The target is shikimate kinase from Coriobacteriia.

Target sequence: MQKHDNITLIGMPGAGKSTLGVVLAKKLGYRFVDTDLLIQEGEGMLLSEILEARGTEGFIACENELLANLSCARHVIATGGSAVYGTDAVANLKSLGTVVFLDLSLDEISRRLSPDLLDRGVVIHQGSTLADLYAERHPLYVQAADLTVKLDGLSTLESVEKLTAELALYLQA

Starting binder sequence: QPDEDLPSEEFDEAVIKTVQAAKRGDDEKIEKLLEKFSLSQMKLLLRLTGIPKIREILKRRIAQA

Backbone model:
């Protein structure tokens, strides 16, 4: 069976998944969705409320269930940073299309993170460092991805251009 | 609703801010951001977005225009 035509963006908080996702969807004539907002809709709660009520493990379980059952076509799908913990989620996302890892070094992520980004429910656990989170997740992103695109040092515009070009080459192959 | 379209970069920035406001449940901010769009741009966003809350607000605003 041919894969469906969706494009899923995975990566660390601060990688620009929503930003690049909106611009990419516009360029492709695709729809854009953010899975955090789909989770909020499905649960009737804000992400911060889900995290408070169920903790990190409960959130990851609810995220996995939603993403494992997602069905769509011609979408750019921006995921939360924890989506790769869900084995069923990753399997379904790969069946829906191309999973793209927006790869940034730890240094670049550190430069991009801001208090506003942290306020949106991006988790850096108390007692853990960003380096700890990076070390834990980076191998999972590499393993989940069909395509890895390195974005260190690039502006938003440069990132969109590189992402588009690499996707075009990948899909032609 | 303005008659003129926002420049492409300003439109993209406003859409991104709208998504972030939706994550915070800030419907008032969503409304203020959408006020910047022409009718044409609201229709474009309605085609572009798969986010139910934003689609609902857009449908209402387009119907009122």
């Amino acid at each position: 069976m041919q894969k469906h035509d969706n494009i899923t963006l995975i990566g660390m908080p601060g990688a620009g998944k929503s930003t690049l996702g909106v611009v990419l969807a516009k360029k492709l004539g695709y729809r854009f969705v953010d899975t955090d907002l789909l989770i909020q809709e499905g649960e009737g709660m804000l992400l911060s409320e889900i995290l408070e009520a169920r903790g990190t493990e409960g959130f990851i379980a609810c995220e996995n269930e939603l993403l494992a059952n997602l069905s769509c076509a011609r979408h750019v799908i921006a995921t939360g940073g924890s989506a790769v913990y869900g084995t069923d989620a990753v399997a379904n996302l790969k069946s829906l299309g191309t999973v793209v890892f927006l790869d940034l070094s730890l240094d670049e992520i550190s430069r991009r993170l801001s208090p506003d980004l942290l306020d949106r429910g991006v988790v850096i656990h108390q007692g853990s460092t960003l380096a700890d989170l990076y070390a834990e997740r980076h191998p999972l992103y590499v393993q989940a991805a069909d395509l890895t695109v390195k974005l260190d040092g690039l502006s938003t515009l440069e990132s969109v251009e590189k992402l588009t070009a690499e996707l075009a080459l990948y899909l032609q192959a | 609703q303005p008659d003129e379209d926002l420049p492409s970069e300003e439109f993209d920035e406003a859409v991104i801010k709208t998504v972030q406001a939706a994550k915070r449940g800030d419907d008032e901010k969503i409304e203020k951001l959408l006020e910047k769009f022409s009718l044409s741009q609201m229709k474009l966003l309605l085609r572009l977005t798969g986010i139910p809350k934003i689609r609902e607000i857009l449908k209402r605003r387009i119907a009122q225009a």

All structures and binding effects here are computed estimates, and none has been tested by experiment.

We begin with L48V, which is predicted to weaken binding greatly. L48, in the binder's third helix, rests against target A25 and K26, and its backbone hydrogen bonds to that of target F32. Valine keeps all of this, so the contacts don't explain the loss. Perhaps a short side chain that branches next to the backbone suits this helical position poorly. The starting design remains our template, the best design so far, on which each mutant is built.

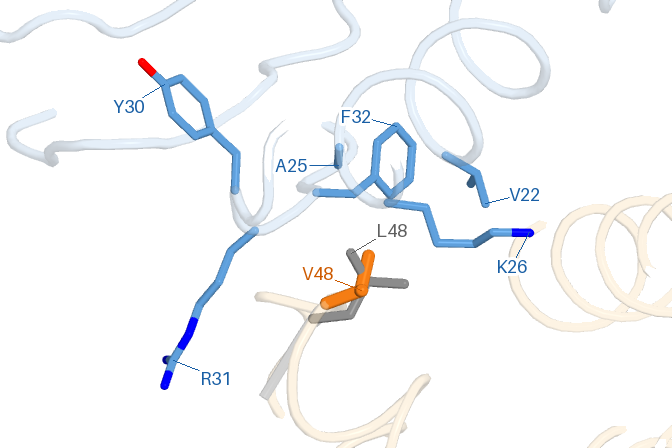
L48V beside target A25, K26 and F32, with the old side chain in gray, the new one in orange and target residues in blue. Throughout, dashed lines are the polar contacts of just the one model drawn; the text counts only contacts that most of the models share.

The modeled complex suggests that R47L+L48A+G50N loosens binding drastically. In the template, these neighbors meet a target strand: R47 makes a backbone hydrogen bond to target R31, while L48 and G50 pair with the backbone of target F32. The mutant cannot be placed reliably on the target, so we have no new contacts to read and cannot blame any one replacement.

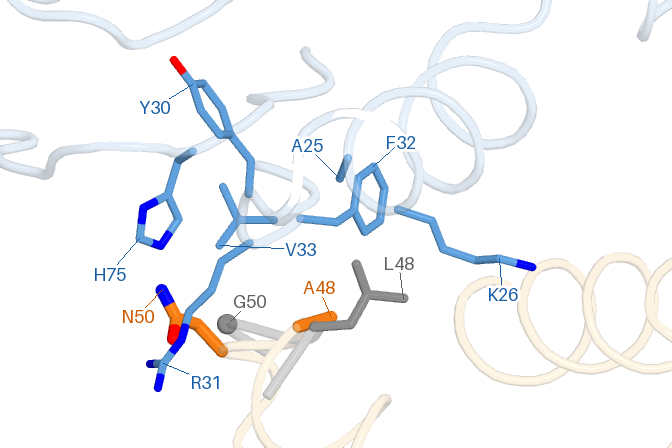
L48A and G50N overlaid on the template's pose, near target K26, R31 and F32.

With G25K, the binder is expected to fall far short of the template. G25 lies in a binder loop and only grazes target L46. Lysine does settle against L46, but the backbone hydrogen bond to target Q40 shifts from binder A22 to K23, and binder V19 picks up target F32. Glycine can adopt backbone angles that are costly for other residues, so the added contact may come at the price of a strained loop.

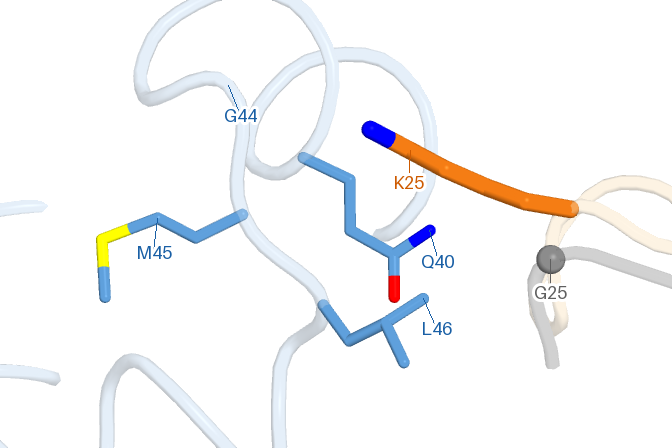
G25K with target Q40, M45 and L46.

With L44F, the binder is expected to bind more tightly. L44, in the third helix, has no lasting contact with the target, whereas phenylalanine reaches target K26. A lysine offers a long hydrocarbon stem as well as a charge, and an aromatic ring plausibly makes a good cover for it. Binder P52 also gains contact with target L38. This mutant becomes the template.

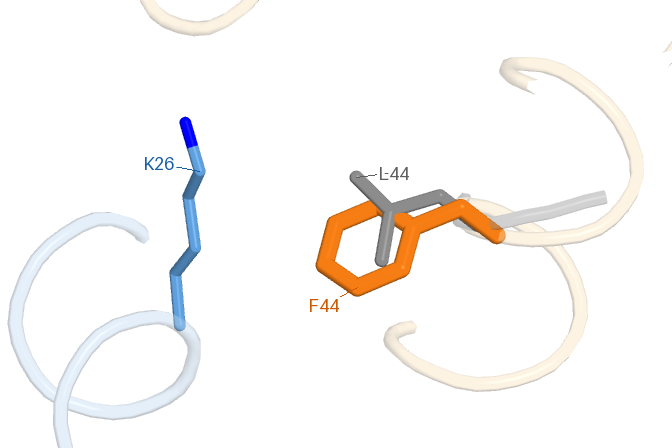
L44F and target K26.

The K23V mutant, modeled with the target, is seemingly a weaker binder. K23, in the binder's first helix, forms salt bridges with target D34 and D36 and leans on L37. Valine keeps L37, touches target R120 and makes a backbone hydrogen bond to Q40, but it has no charge to offer the aspartates. Losing that pairing is the likely cost, and we keep the lysine.

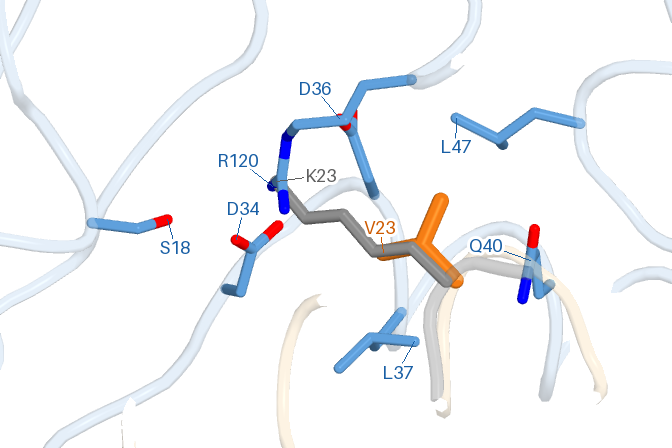
K23V among target D34, D36, L37, Q40 and R120.

Predicted binding strength for T49I is higher than for the template. Position 49 is in the loop after the binder's third helix, and threonine and isoleucine alike only brush target R31 and F32. Binder P52 even loses target L38, so the contacts don't account for the gain. Isoleucine keeps threonine's branching but drops the hydroxyl, which might help the loop pack locally. We carry I49 forward with F44.

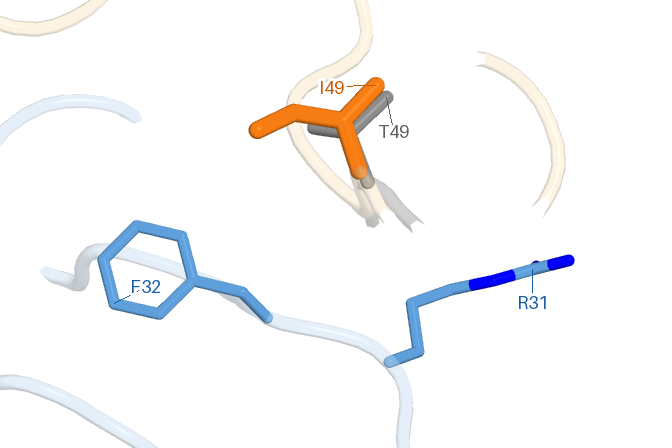
T49I near target R31 and F32.

I16V+R24H+I49Q is predicted to weaken binding severely. In the first helix, V16 still touches target T19 and V22, while H24 gives up the arginine's faint contact with target D119. Q49 stays as marginal as isoleucine was. The more telling changes are nearby: binder G50 loses its backbone hydrogen bond to target F32, I51 leaves F32, and L48 leaves target K26. The first helix adds some packing, but the loop's slipping from the strand probably outweighs it. We cannot say which replacement is responsible.

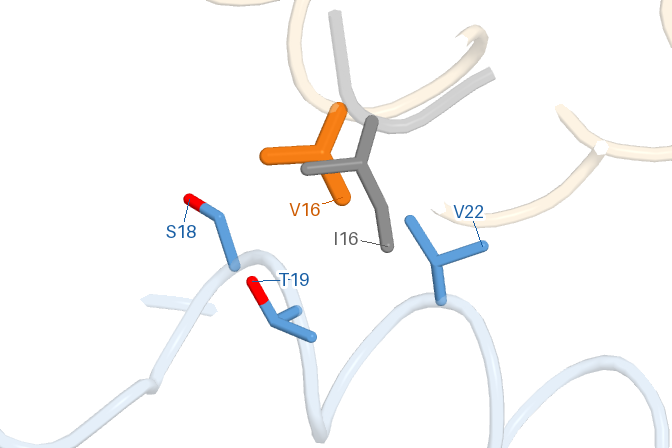
I16V with target S18, T19 and V22.

The model suggests that I49Y alone loosens binding. Tyrosine reaches target V22, much more of a contact than isoleucine makes. Around it, though, binder I16 moves from target V22 to V23, while V19 and L48 close in on V22. Hydrogen bonds from binder S8 to target K26 and from binder A22 to target Q40 disappear. The bulky ring seems to make room by disturbing its neighbors, so isoleucine stays.

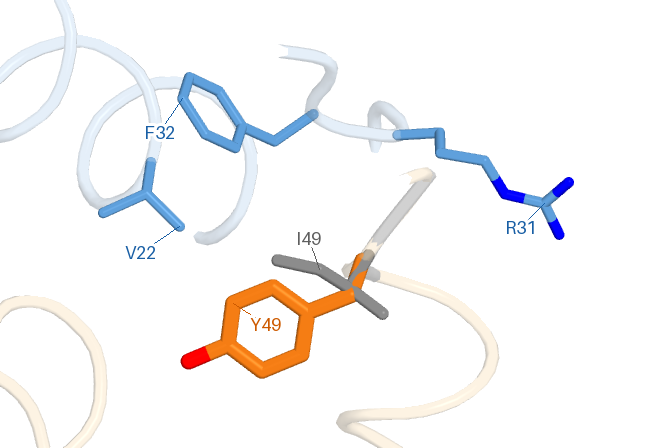
I49Y with target V22, R31 and F32.

With I16Q, the binder is predicted to perform about like the template. Glutamine holds on to target T19 but lets go of V22. Since binder V15 also covers V22 in the template, that contact may be dispensable. The position tolerates a polar side chain, but with no gain, we keep I16.

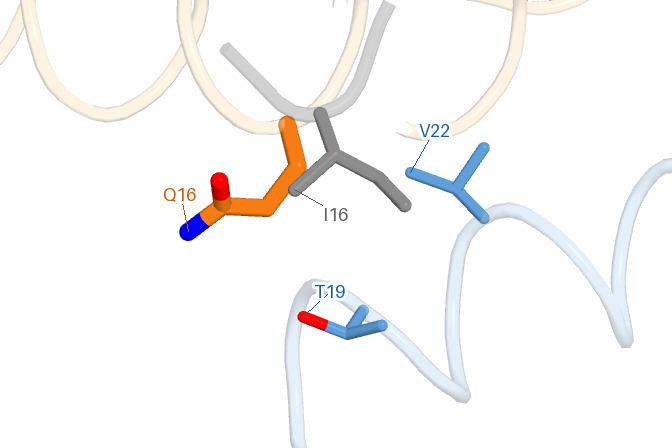
I16Q beside target T19 and V22.

With L48F, the binder is expected to bind roughly as tightly as before. The ring preserves leucine's contacts with target A25 and K26 and the backbone bond to F32, and it adds packing against target V22 and F32. Meanwhile, binder F44 loses target K26. The two rings may be competing for space, with one's gain offsetting the other's loss. The template is unchanged.

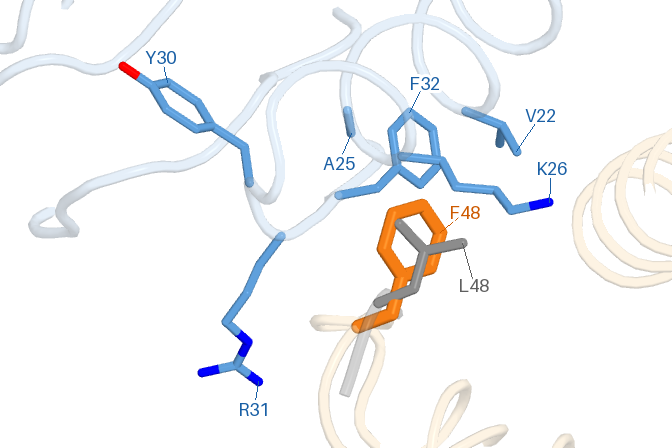
L48F among target V22, A25, K26 and F32.

In the model, the D12E mutant is seemingly little different as a binder. D12, in the first helix, touches target V23 and forms a salt bridge with target K26. Glutamate does both and also lies against the lysine. The charge pairing appears to work at either length, and D12 is retained.

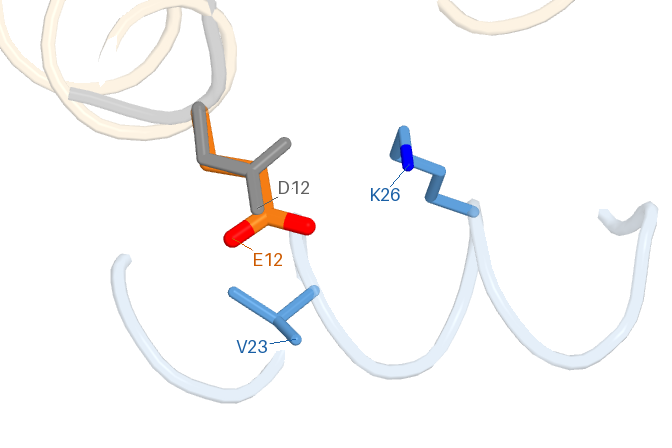
D12E with target V23 and K26.

Computed binding strength for F11L is lower than for the template. F11 is the first helix's aromatic contact with target K26, and leucine has no persistent contact with the target at all. This mirrors position 44: at both sites, phenylalanine apparently reaches a lysine that leucine cannot. F11 stays.

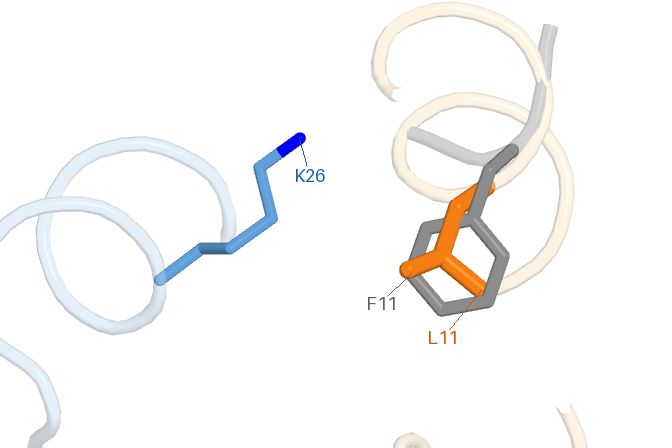
F11L and target K26.

S8D is predicted to leave binding essentially unchanged. Early in the first helix, serine's hydrogen bond to target K26 becomes a salt bridge. That sounds like an upgrade, but binder D12 already pairs with this lysine, and another acid may add little once the cost of shedding water is paid. We keep serine.

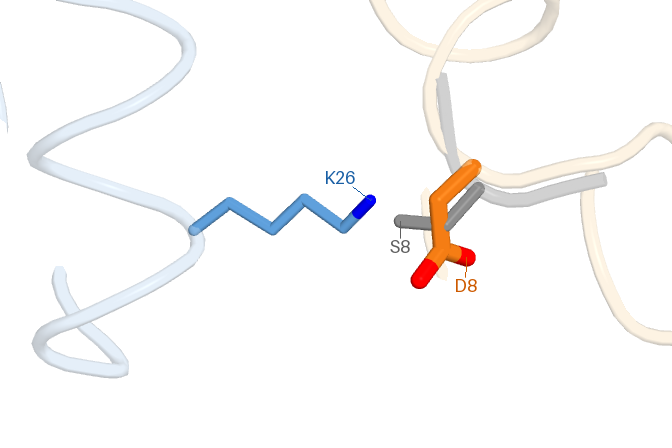
S8D and target K26.

The modeled complex suggests that L48M+G50D+E56R tightens binding. M48 gives up target A25 but keeps K26 and the backbone bond to F32. D50 preserves glycine's backbone bond to F32 and adds a side chain that nestles against target R31 and H75, forming a salt bridge with the arginine and a hydrogen bond with the histidine. In the fourth helix, E56 has no stable target contact, whereas R56 forms a salt bridge with target E41. Binder P52 also regains target L38. Better charge matching is a plausible explanation, though no replacement can be credited alone. All three enter the template.

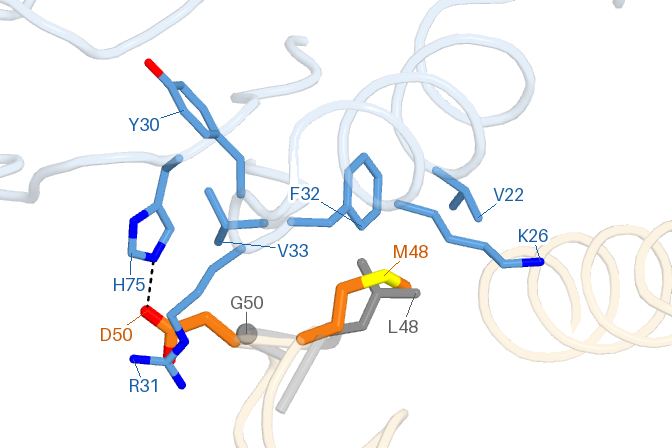
L48M and G50D with target K26, R31, F32 and H75.

With S8V+K23V+I49H, the binder is expected to do far worse than the template. Valines cannot reproduce S8's hydrogen bond to target K26 or K23's salt bridges to target D34 and D36, and histidine puts a polar ring in the loop at 49. No dependable binding arrangement emerges, so the new contacts are unknown. K23V was unfavorable by itself and probably contributes, but we cannot divide up the loss.

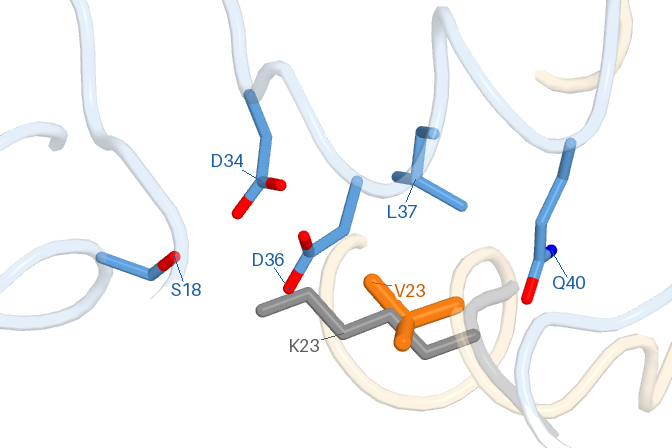
K23V overlaid on the template's pose, near target D34, D36 and L37.

With M48Y, the binder is expected to bind about as tightly as the template. Tyrosine keeps target K26 and the backbone bond to F32, adds packing on target V22 and A25, and hydrogen bonds to the backbone of V22. As with phenylalanine here, a richer set of contacts brings no clear benefit, and methionine stays.

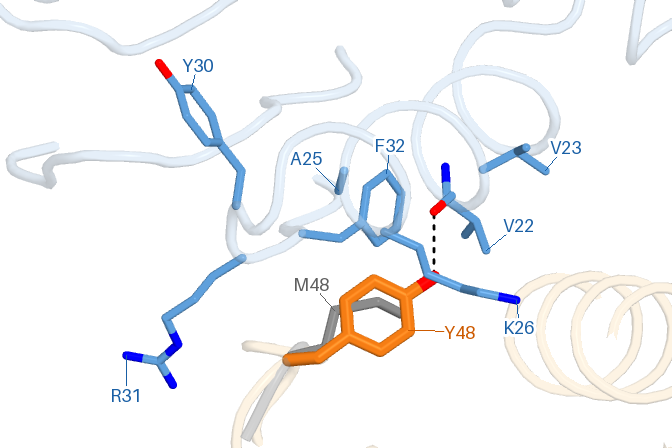
M48Y among target V22, A25, K26 and F32.

The M42L+L45Y+M48Y mutant, modeled with the target, again looks much like the template in binding strength. Positions 42 and 45, in the third helix, make no sustained target contact before or after. Y48 behaves as it did alone and also packs against target F32. Elsewhere, binder I16 loses target V22 and binder K23 loses its salt bridge to target D36. Gains and losses may cancel, and we adopt none of these replacements.

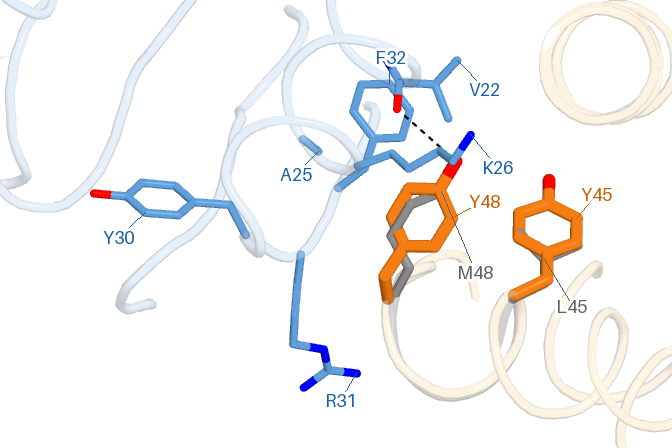
M48Y and L45Y with target V22, A25, K26 and F32.

The best design overall is therefore L44F+L48M+T49I+G50D+E56R. It is predicted to bind far better than the starting design, and its interface is modeled with confidence.

Final binder sequence: QPDEDLPSEEFDEAVIKTVQAAKRGDDEKIEKLLEKFSLSQMKFLLRMIDIPKIRRILKRRIAQA

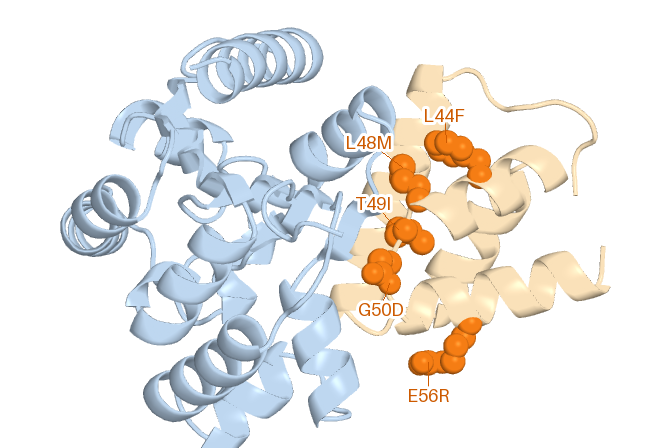
The whole final complex, with the target in pale blue, the binder in pale orange and side chains that differ from the start as orange spheres.

So what does this target want from a binder? Around target K26, the predictions favor phenylalanine over leucine at binder positions 11 and 44, together with polar partners: serine or aspartate at 8, and either acid at 12. Binder V15 and I16 cover the same target helix near T19 and V22, although 16 also accepts glutamine.

Along the target's R31 and F32 strand, the favored designs keep backbone hydrogen bonds from binder positions 47, 48 and 50. Leucine, methionine, phenylalanine and tyrosine all appear workable at 48, and isoleucine is the best residue tried at 49. Binder A22, I51 and P52 supply nonpolar packing around target L37 and L38, though they were never varied.

The predictions also favor complementary charges. Lysine at binder position 23 faces target D34 and D36. Aspartate at 50 faces target R31 and H75, and arginine at 56 faces target E41, though those two are supported only as a group with M48.

Finally, the models argue against valine at binder positions 23 or 48, tyrosine at 49, lysine in place of G25, and changes that pull the binder's loop off target F32. An added contact is expected to help only when the surrounding interface can accommodate it.